# Mutating a minibinder against a WXG100 protein

The target is a WXG100 family type VII secretion target from Actinomycetes.

Target sequence: MTDQVPNPYRAAMTANRGDARPISDDLKTDLNAAVQAMDNGAWQSRVADTFYTELTGHKTTLTTAAEGVMTEFDDAIEGQEPMVDRDAWQVRWRNL

Starting binder: MPEEEVPEPAREPVRTIVSKALRSSASFYRRLRRRRRGSGVGRIVSYFRYIVPILRRLLRRLSS

In silico complex, binder last:
Amino acid sequence: MTDQVPNPYRAAMTANRGDARPISDDLKTDLNAAVQAMDNGAWQSRVADTFYTELTGHKTTLTTAAEGVMTEFDDAIEGQEPMVDRDAWQVRWRNL
Amino acid sequence: MPEEEVPEPAREPVRTIVSKALRSSASFYRRLRRRRRGSGVGRIVSYFRYIVPILRRLLRRLSS
């Protein structure tokens, strides 16, 4: 394997995962904080009851999606070799 | 005045939280979508296609 180079696609996906992690974590934290604010009585009305039902119903879907984003990054990175041939598609993929 | 004659501050903490979540998710989605062609991030972008509209819908509920 005389023409192996570090996999630049894998490196880019690793960097993108690093950027995504705080967004995924913050989304889950923010949804919990919104539910907690409603539970603490921040807003009380018939409209608030409807919103609370929708918020809690969507919280599971959004949490699953946030975790799915991180899983897809993990899977993409784990599926990549650390070193690839200099002619590999990973070297030629379009960064930026 | 709309329903907002009831003090807007009553729902403002929740609106602030959801607005922050939407802004962060949409900003990252736009950045990730720009890189989507040929990059293998299509499945990841697909999750944001669900996250962003749901957050927008929740924020709209906070405005009615």

Every structure and effect described here comes from a computer prediction, not a measurement.

## I17P

The predicted effect of I17P on binding is sharply downward. In the starting design, our first baseline, I17 sits in the binder's first helix and rests against target D30, A33 and A34. With proline there, no reliable complex emerges. Proline lacks the backbone NH that a helix needs for hydrogen bonding, so it probably distorts this stretch. The baseline stays.

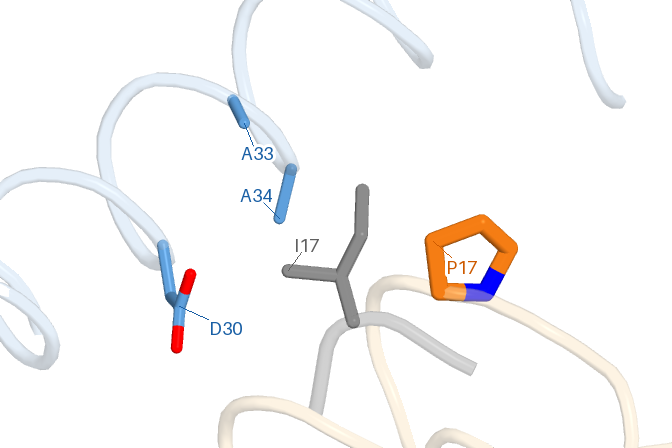
I17P laid onto the baseline's pose, with the old side chain in gray, the new one in orange and target D30, A33 and A34 in blue. Here and below, any dashes link polar atoms that lie close in one sampled model; a bond that most other predictions lack is treated as absent in the text.

## S39T

In the S39T mutant, the modelled interaction with the target is preserved. S39, in the loop between the binder's helices, makes a backbone hydrogen bond to target Y9. With threonine, that bond gives way to a light brush against target W93. The bond appears dispensable, but the swap offers no advantage and isn't kept.

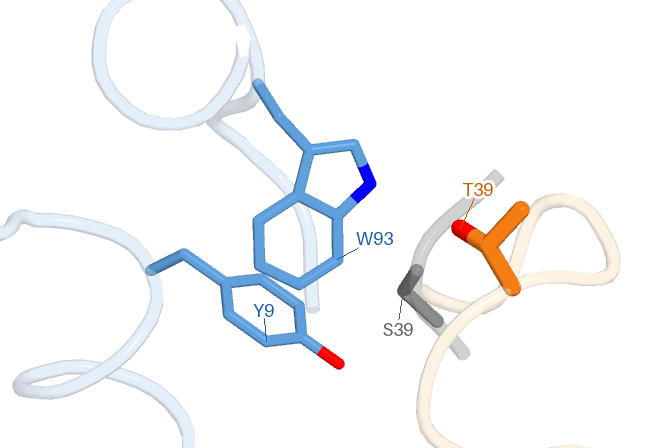
S39T beside target Y9 and W93.

## R35F

After R35F, the binder is expected to roughly match the baseline in affinity. R35, in the first helix, has no lasting contact with the target, whereas phenylalanine settles against target N16 and W93. An extra contact does not automatically make a better design, and arginine stays.

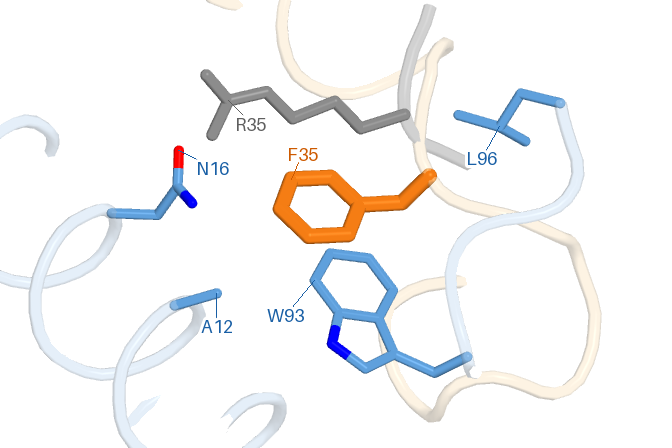
R35F with target A12, N16, W93 and L96.

## I51D

The predicted grip of the I51D mutant loosens drastically. I51, in the binder's second helix, nestles among target L27, L62 and A65, and the mutant can't be placed with any certainty. Burying aspartate in that hydrophobic patch would strip water from a charge without offering it a partner, a likely reason for the loss. Isoleucine remains.

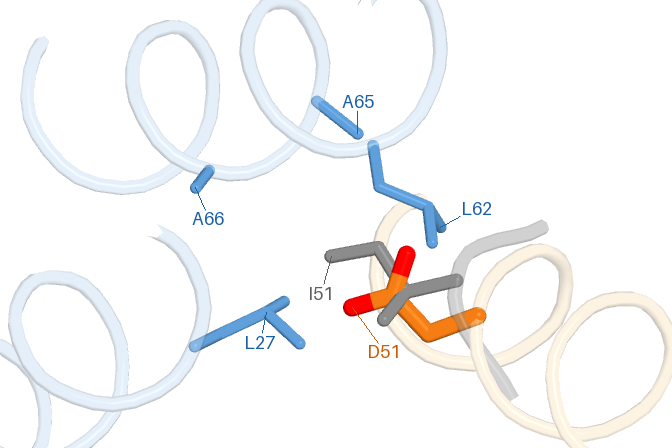
I51D among target L27, L62, A65 and A66.

## R37K, Y47G, R57F and L58I

I'd call R37K, Y47G, R57F and L58I together a heavy loser for predicted binding. On the baseline's second helix, Y47 lies across target A65, G68, V69 and E72, while L58 meets target F51, E54, L55 and H58. Binder R57 only grazes target H58, and loop residue R37 has no regular partner.

The mutant finds no convincing fit and is dropped. Y47G is a natural suspect, since it removes a broad ring and glycine tends to destabilize helices, but its effect can't be separated from the others.

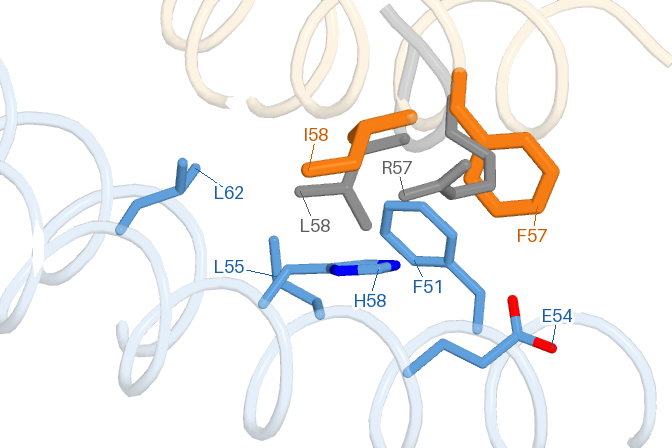
L58I and R57F near target F51, E54, L55, H58 and L62.

## R11T

For R11T, predicted binding shows no real movement either way. R11, in the binder's first helix, leans on target W43, and threonine does the same. Neither arginine's length nor its charge seems necessary for that contact. The starting design is still the baseline.

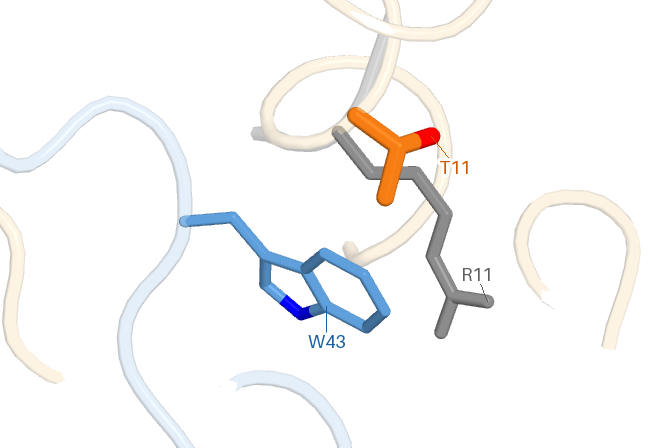
R11T next to target W43.

## E4D, Y47W, Y50I and I54V

In the mutant combining E4D, Y47W, Y50I and I54V, the computed interaction is strengthened. Like the tyrosine before it, binder W47 covers target A65, G68 and V69. It trades target E72 for T64 and adds a hydrogen bond to the backbone of G68. Glycine leaves the target helix exposed, which plausibly suits a broad, flat ring carrying an NH donor.

Farther along the binder's second helix, V54 keeps isoleucine's contacts with target H58 and L62, and position 50 shifts its faint touch from target L62 to T61. Position 4, in the N-terminal loop, has no stable contact before or after. Y47W makes the most visible change, but the gain belongs to the set, which becomes the new baseline.

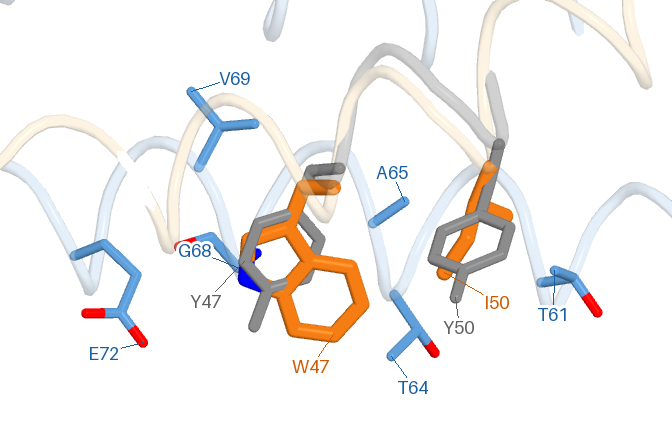
Y47W and Y50I with target T61, T64, A65, G68, V69 and E72.

## I51F

After I51F, the binder is predicted to suffer a large loss in affinity. Isoleucine fits against target L27, L62 and A65, but phenylalanine yields no trustworthy arrangement of the two proteins. Taken with I51D, this suggests that the site selects for shape as well as hydrophobicity, and that a rigid ring is too bulky. The mutation is discarded.

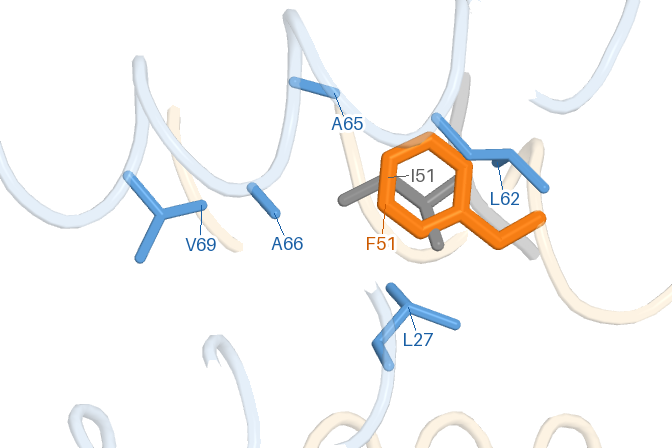
I51F among target L27, L62, A65, A66 and V69.

## L32T and L62M

With L32T and L62M, the binder's modelled grip loosens. In the first helix, L32 skims target N16, a touch that threonine loses. At the end of the second helix, M62 sits against target W43 and F51 just as leucine does, and elsewhere binder A10 picks up target A42. These small contact changes don't explain the decline. Neither mutation is kept.

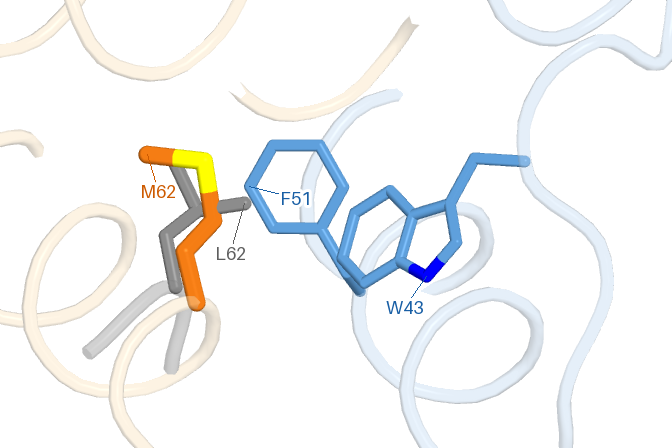
Binder L62M beside target W43 and F51.

## K20R, S39E, R61E and L62S

I'd rate K20R, S39E, R61E and L62S a major setback for predicted binding. In the baseline, K20 forms salt bridges with target D26 and D30, and S39 contacts target Y9 and W93. Binder R61 pairs with target E54 and leans on F51, while binder L62 covers target W43 and F51.

The mutant has no well-defined bound position and is set aside. R61E would put like charges face to face, and L62S would take a hydrophobic partner away from aromatic rings. Both could hurt, though neither is tested alone.

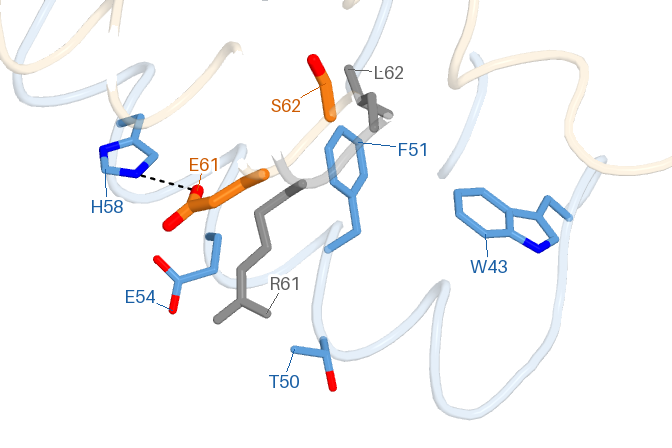
Binder R61E and L62S with target W43, F51 and E54.

## A21F

A21F sends predicted binding steeply downward. The baseline's A21, in the first helix, only just reaches target L27, and phenylalanine leaves the complex without a credible structure. Target L27 is flanked by the acidic D26 and D30, so a stiff, nonpolar ring may suit neither the shape nor the chemistry there. The baseline is unchanged.

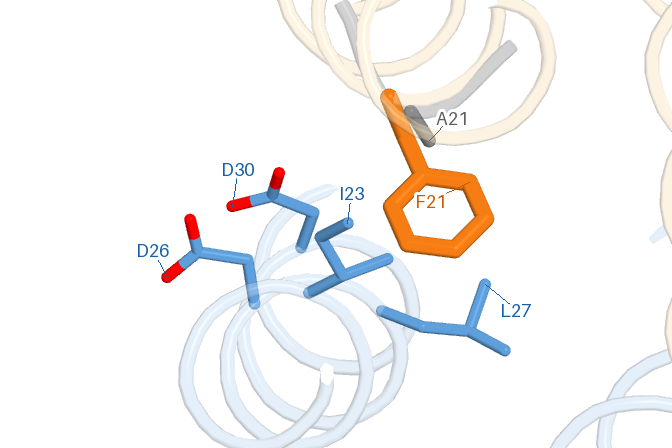
A21F near target I23, D26, L27 and D30.

## A21R

In the A21R mutant, the predicted interaction grows stronger. Where alanine hardly reaches the target, arginine lies along target D26, L27 and D30 and forms salt bridges with the aspartates. Binder K20 gives up its own bridges to them, while binder R43 regains one with target E72.

Size alone, then, is unlikely to be phenylalanine's problem. Arginine is also large, but it can bend along the surface and deliver a positive charge to an acidic patch. A21R joins the baseline.

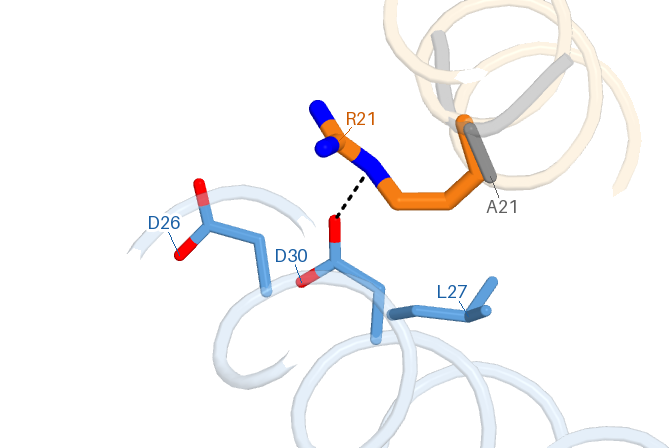
A21R with target D26, L27 and D30.

## R21K, I51V, L55V and L58Y

After R21K, I51V, L55V and L58Y, expected affinity falls far below the baseline's. Beforehand, R21 bridges to target D26 and D30, binder I51 and L55 share target L27 and L62, and binder L58 rests on target F51, L55 and H58. Afterward, the placement is too uncertain to assign contacts.

The valines may underfill the hydrophobic core, tyrosine may crowd it, and lysine may not reproduce arginine's pairing. The blame can't be divided, and none is carried forward.

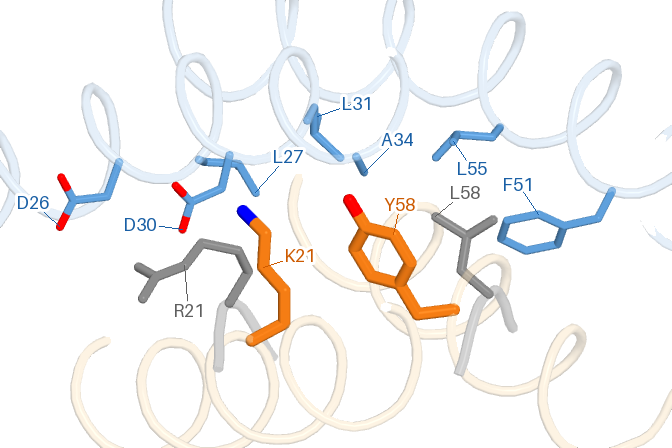
L58Y and R21K laid onto the baseline's pose, with target D26, L27, D30, L31, A34, F51 and L55.

## I17P on the updated baseline

The computed grip of this I17P mutant loosens severely. Binder I17 still lies against target D30, A33 and A34, and proline again leaves no dependable complex. The gains made elsewhere apparently can't offset a disrupted first helix, so isoleucine stays.

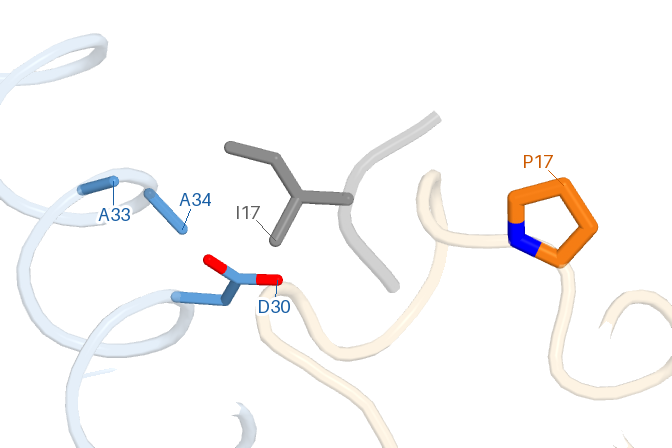
I17P overlaid on the updated baseline's pose, beside target D30, A33 and A34.

## G40I

I'd call G40I a loser for predicted binding. G40, in the binder's connecting loop, lightly touches target Y9 and A76. Isoleucine makes fuller contact with A76, but binder V14 loses target M38, and binder W47 loses its hydrogen bond to target G68. Glycine may permit a turn that isoleucine resists, in which case the swap could shift both helices. It isn't kept.

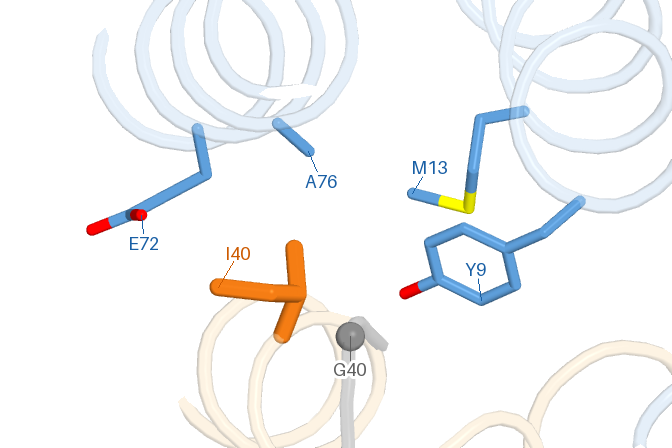
G40I with target Y9, M13, E72 and A76.

## E3P and A10I

For E3P with A10I, the direction of predicted binding is upward. In the first helix, I10 rests on target W43 as alanine does, and position 3, in the N-terminal loop, makes no consistent contact either way. The changes lie elsewhere: binder V6 gains target F51, P7 gains target W43 and S24 gains target I23. Meanwhile, binder R11 leaves target W43, and V14 leaves target M38 and F51.

A larger hydrophobic side chain and a stiffer loop may help reseat the binder's N-terminus around the target's aromatic rings. Neither mutation is isolated, and both enter the baseline.

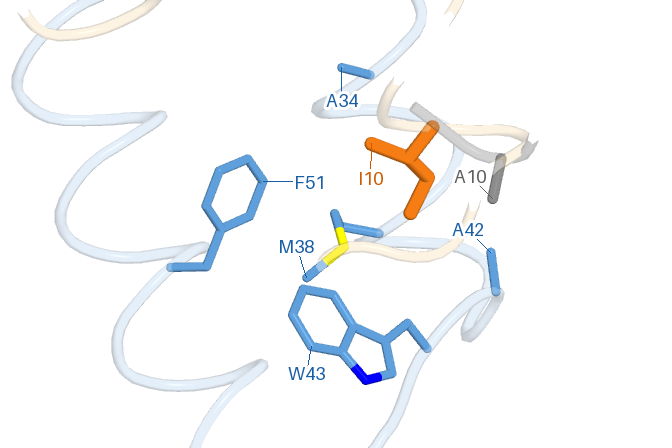
A10I, with the old binder laid onto the new pose, near target A34, M38, A42, W43 and F51.

## R15E and R35H

In the R15E and R35H mutant, the modelled interaction holds about level. Both sit in the binder's first helix. Position 15 has no settled target partner with either charge, and histidine drops R35's glancing contacts with target N16 and W93, while binder F28 picks up N16. Both positions look peripheral, and the baseline stands.

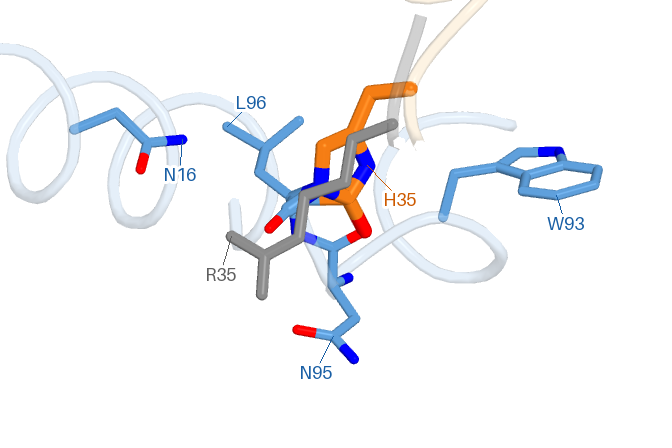
R35H near target N16, W93, N95 and L96.

## D4E, R35Q, W47F and F48M

After D4E, R35Q, W47F and F48M, predicted affinity is on a par with the baseline. Binder D4 only brushes target W43 and V47, whereas E4 lies against them and hydrogen bonds to target W43 and S45. Q35 likewise firms up arginine's faint contacts, hydrogen bonding to target N16 and resting on W93.

On the second helix, F47 keeps target A65, G68 and V69 but exchanges T64 for E72, and M48 retains only a trace of phenylalanine's contact with target V69. Gains and losses may cancel, or each may matter little. The set isn't adopted.

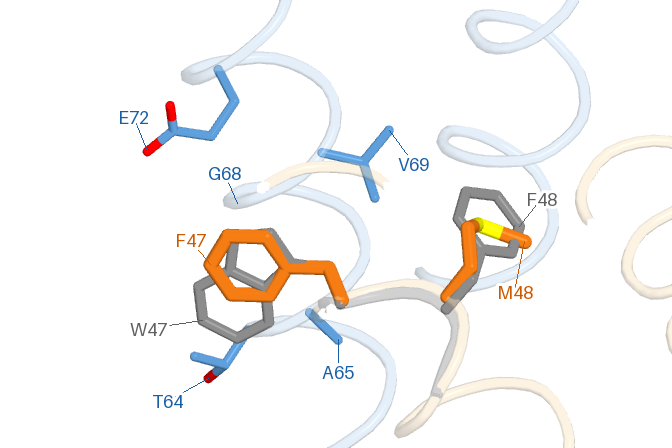
W47F and F48M with target T64, A65, G68, V69 and E72.

## S24T, F28H, L55R and R61L

With S24T, F28H, L55R and R61L, the predicted grip slackens dramatically. In the baseline's first helix, S24 meets target I23, and F28 sits among target D19, A20, I23 and F73. In the second, L55 presses on target L27 and L62, and R61 bridges to target E54.

No clear binding mode survives, and the mutant is rejected. L55R would push a charge into the hydrophobic core, F28H makes a well-packed ring more polar, and R61L removes a salt bridge. Any of these could contribute.

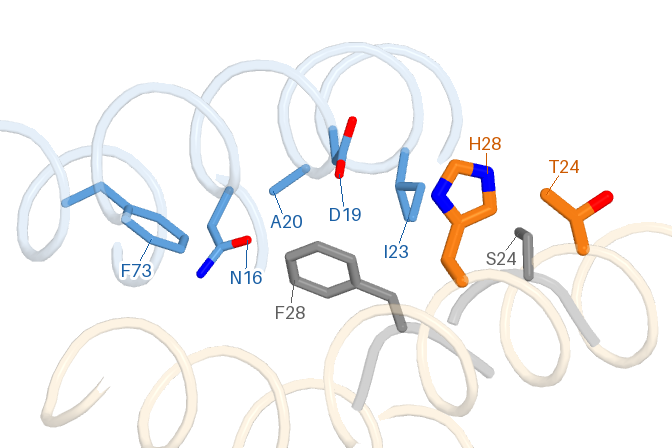
F28H and S24T near target N16, D19, A20, I23 and F73.

## The final design

The best design is the baseline reached with E3P and A10I, which also carries E4D, A21R, Y47W, Y50I and I54V. It is predicted to bind far better than the starting design, and its interface is modelled with confidence.

Final binder: MPPDEVPEPIREPVRTIVSKRLRSSASFYRRLRRRRRGSGVGRIVSWFRIIVPVLRRLLRRLSS

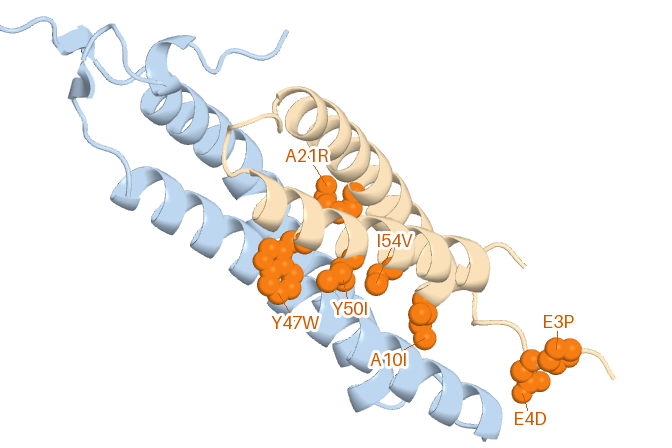
The whole final complex, with the target in pale blue, the binder in pale orange and the side chains that differ from the start as orange spheres.

## What this target wants from a binder

The predictions favor a closely fitted aliphatic core on the binder's second helix, where I51, V54, L55 and L58 face target L27, L31, H58, L62 and A65. Position 51 looks especially selective, accepting neither aspartate nor phenylalanine. Beside that core, the favored designs keep an aromatic ring at position 47, over target G68, and F28 against target I23 and F73. At the other end, the nonpolar binder residues V6, P7, I10 and L62 gather around target W43 and F51.

Along the edges, the predictions favor positive charges opposite the target's acids. Arginine at binder position 21, facing target D26 and D30, is the only gain traced to a single mutation. Binder R31, R43 and R61 follow the same pattern with target D19, E72 and E54, respectively. Binder positions 11, 15 and 35 appear more forgiving.

The changes to avoid are proline at binder position 17, phenylalanine at 21, an acid or a bulky ring at 51, and isoleucine in place of the loop glycine at 40. Combinations that shrink, enlarge or add charge to core side chains often fare badly too, although the part each mutation plays remains uncertain.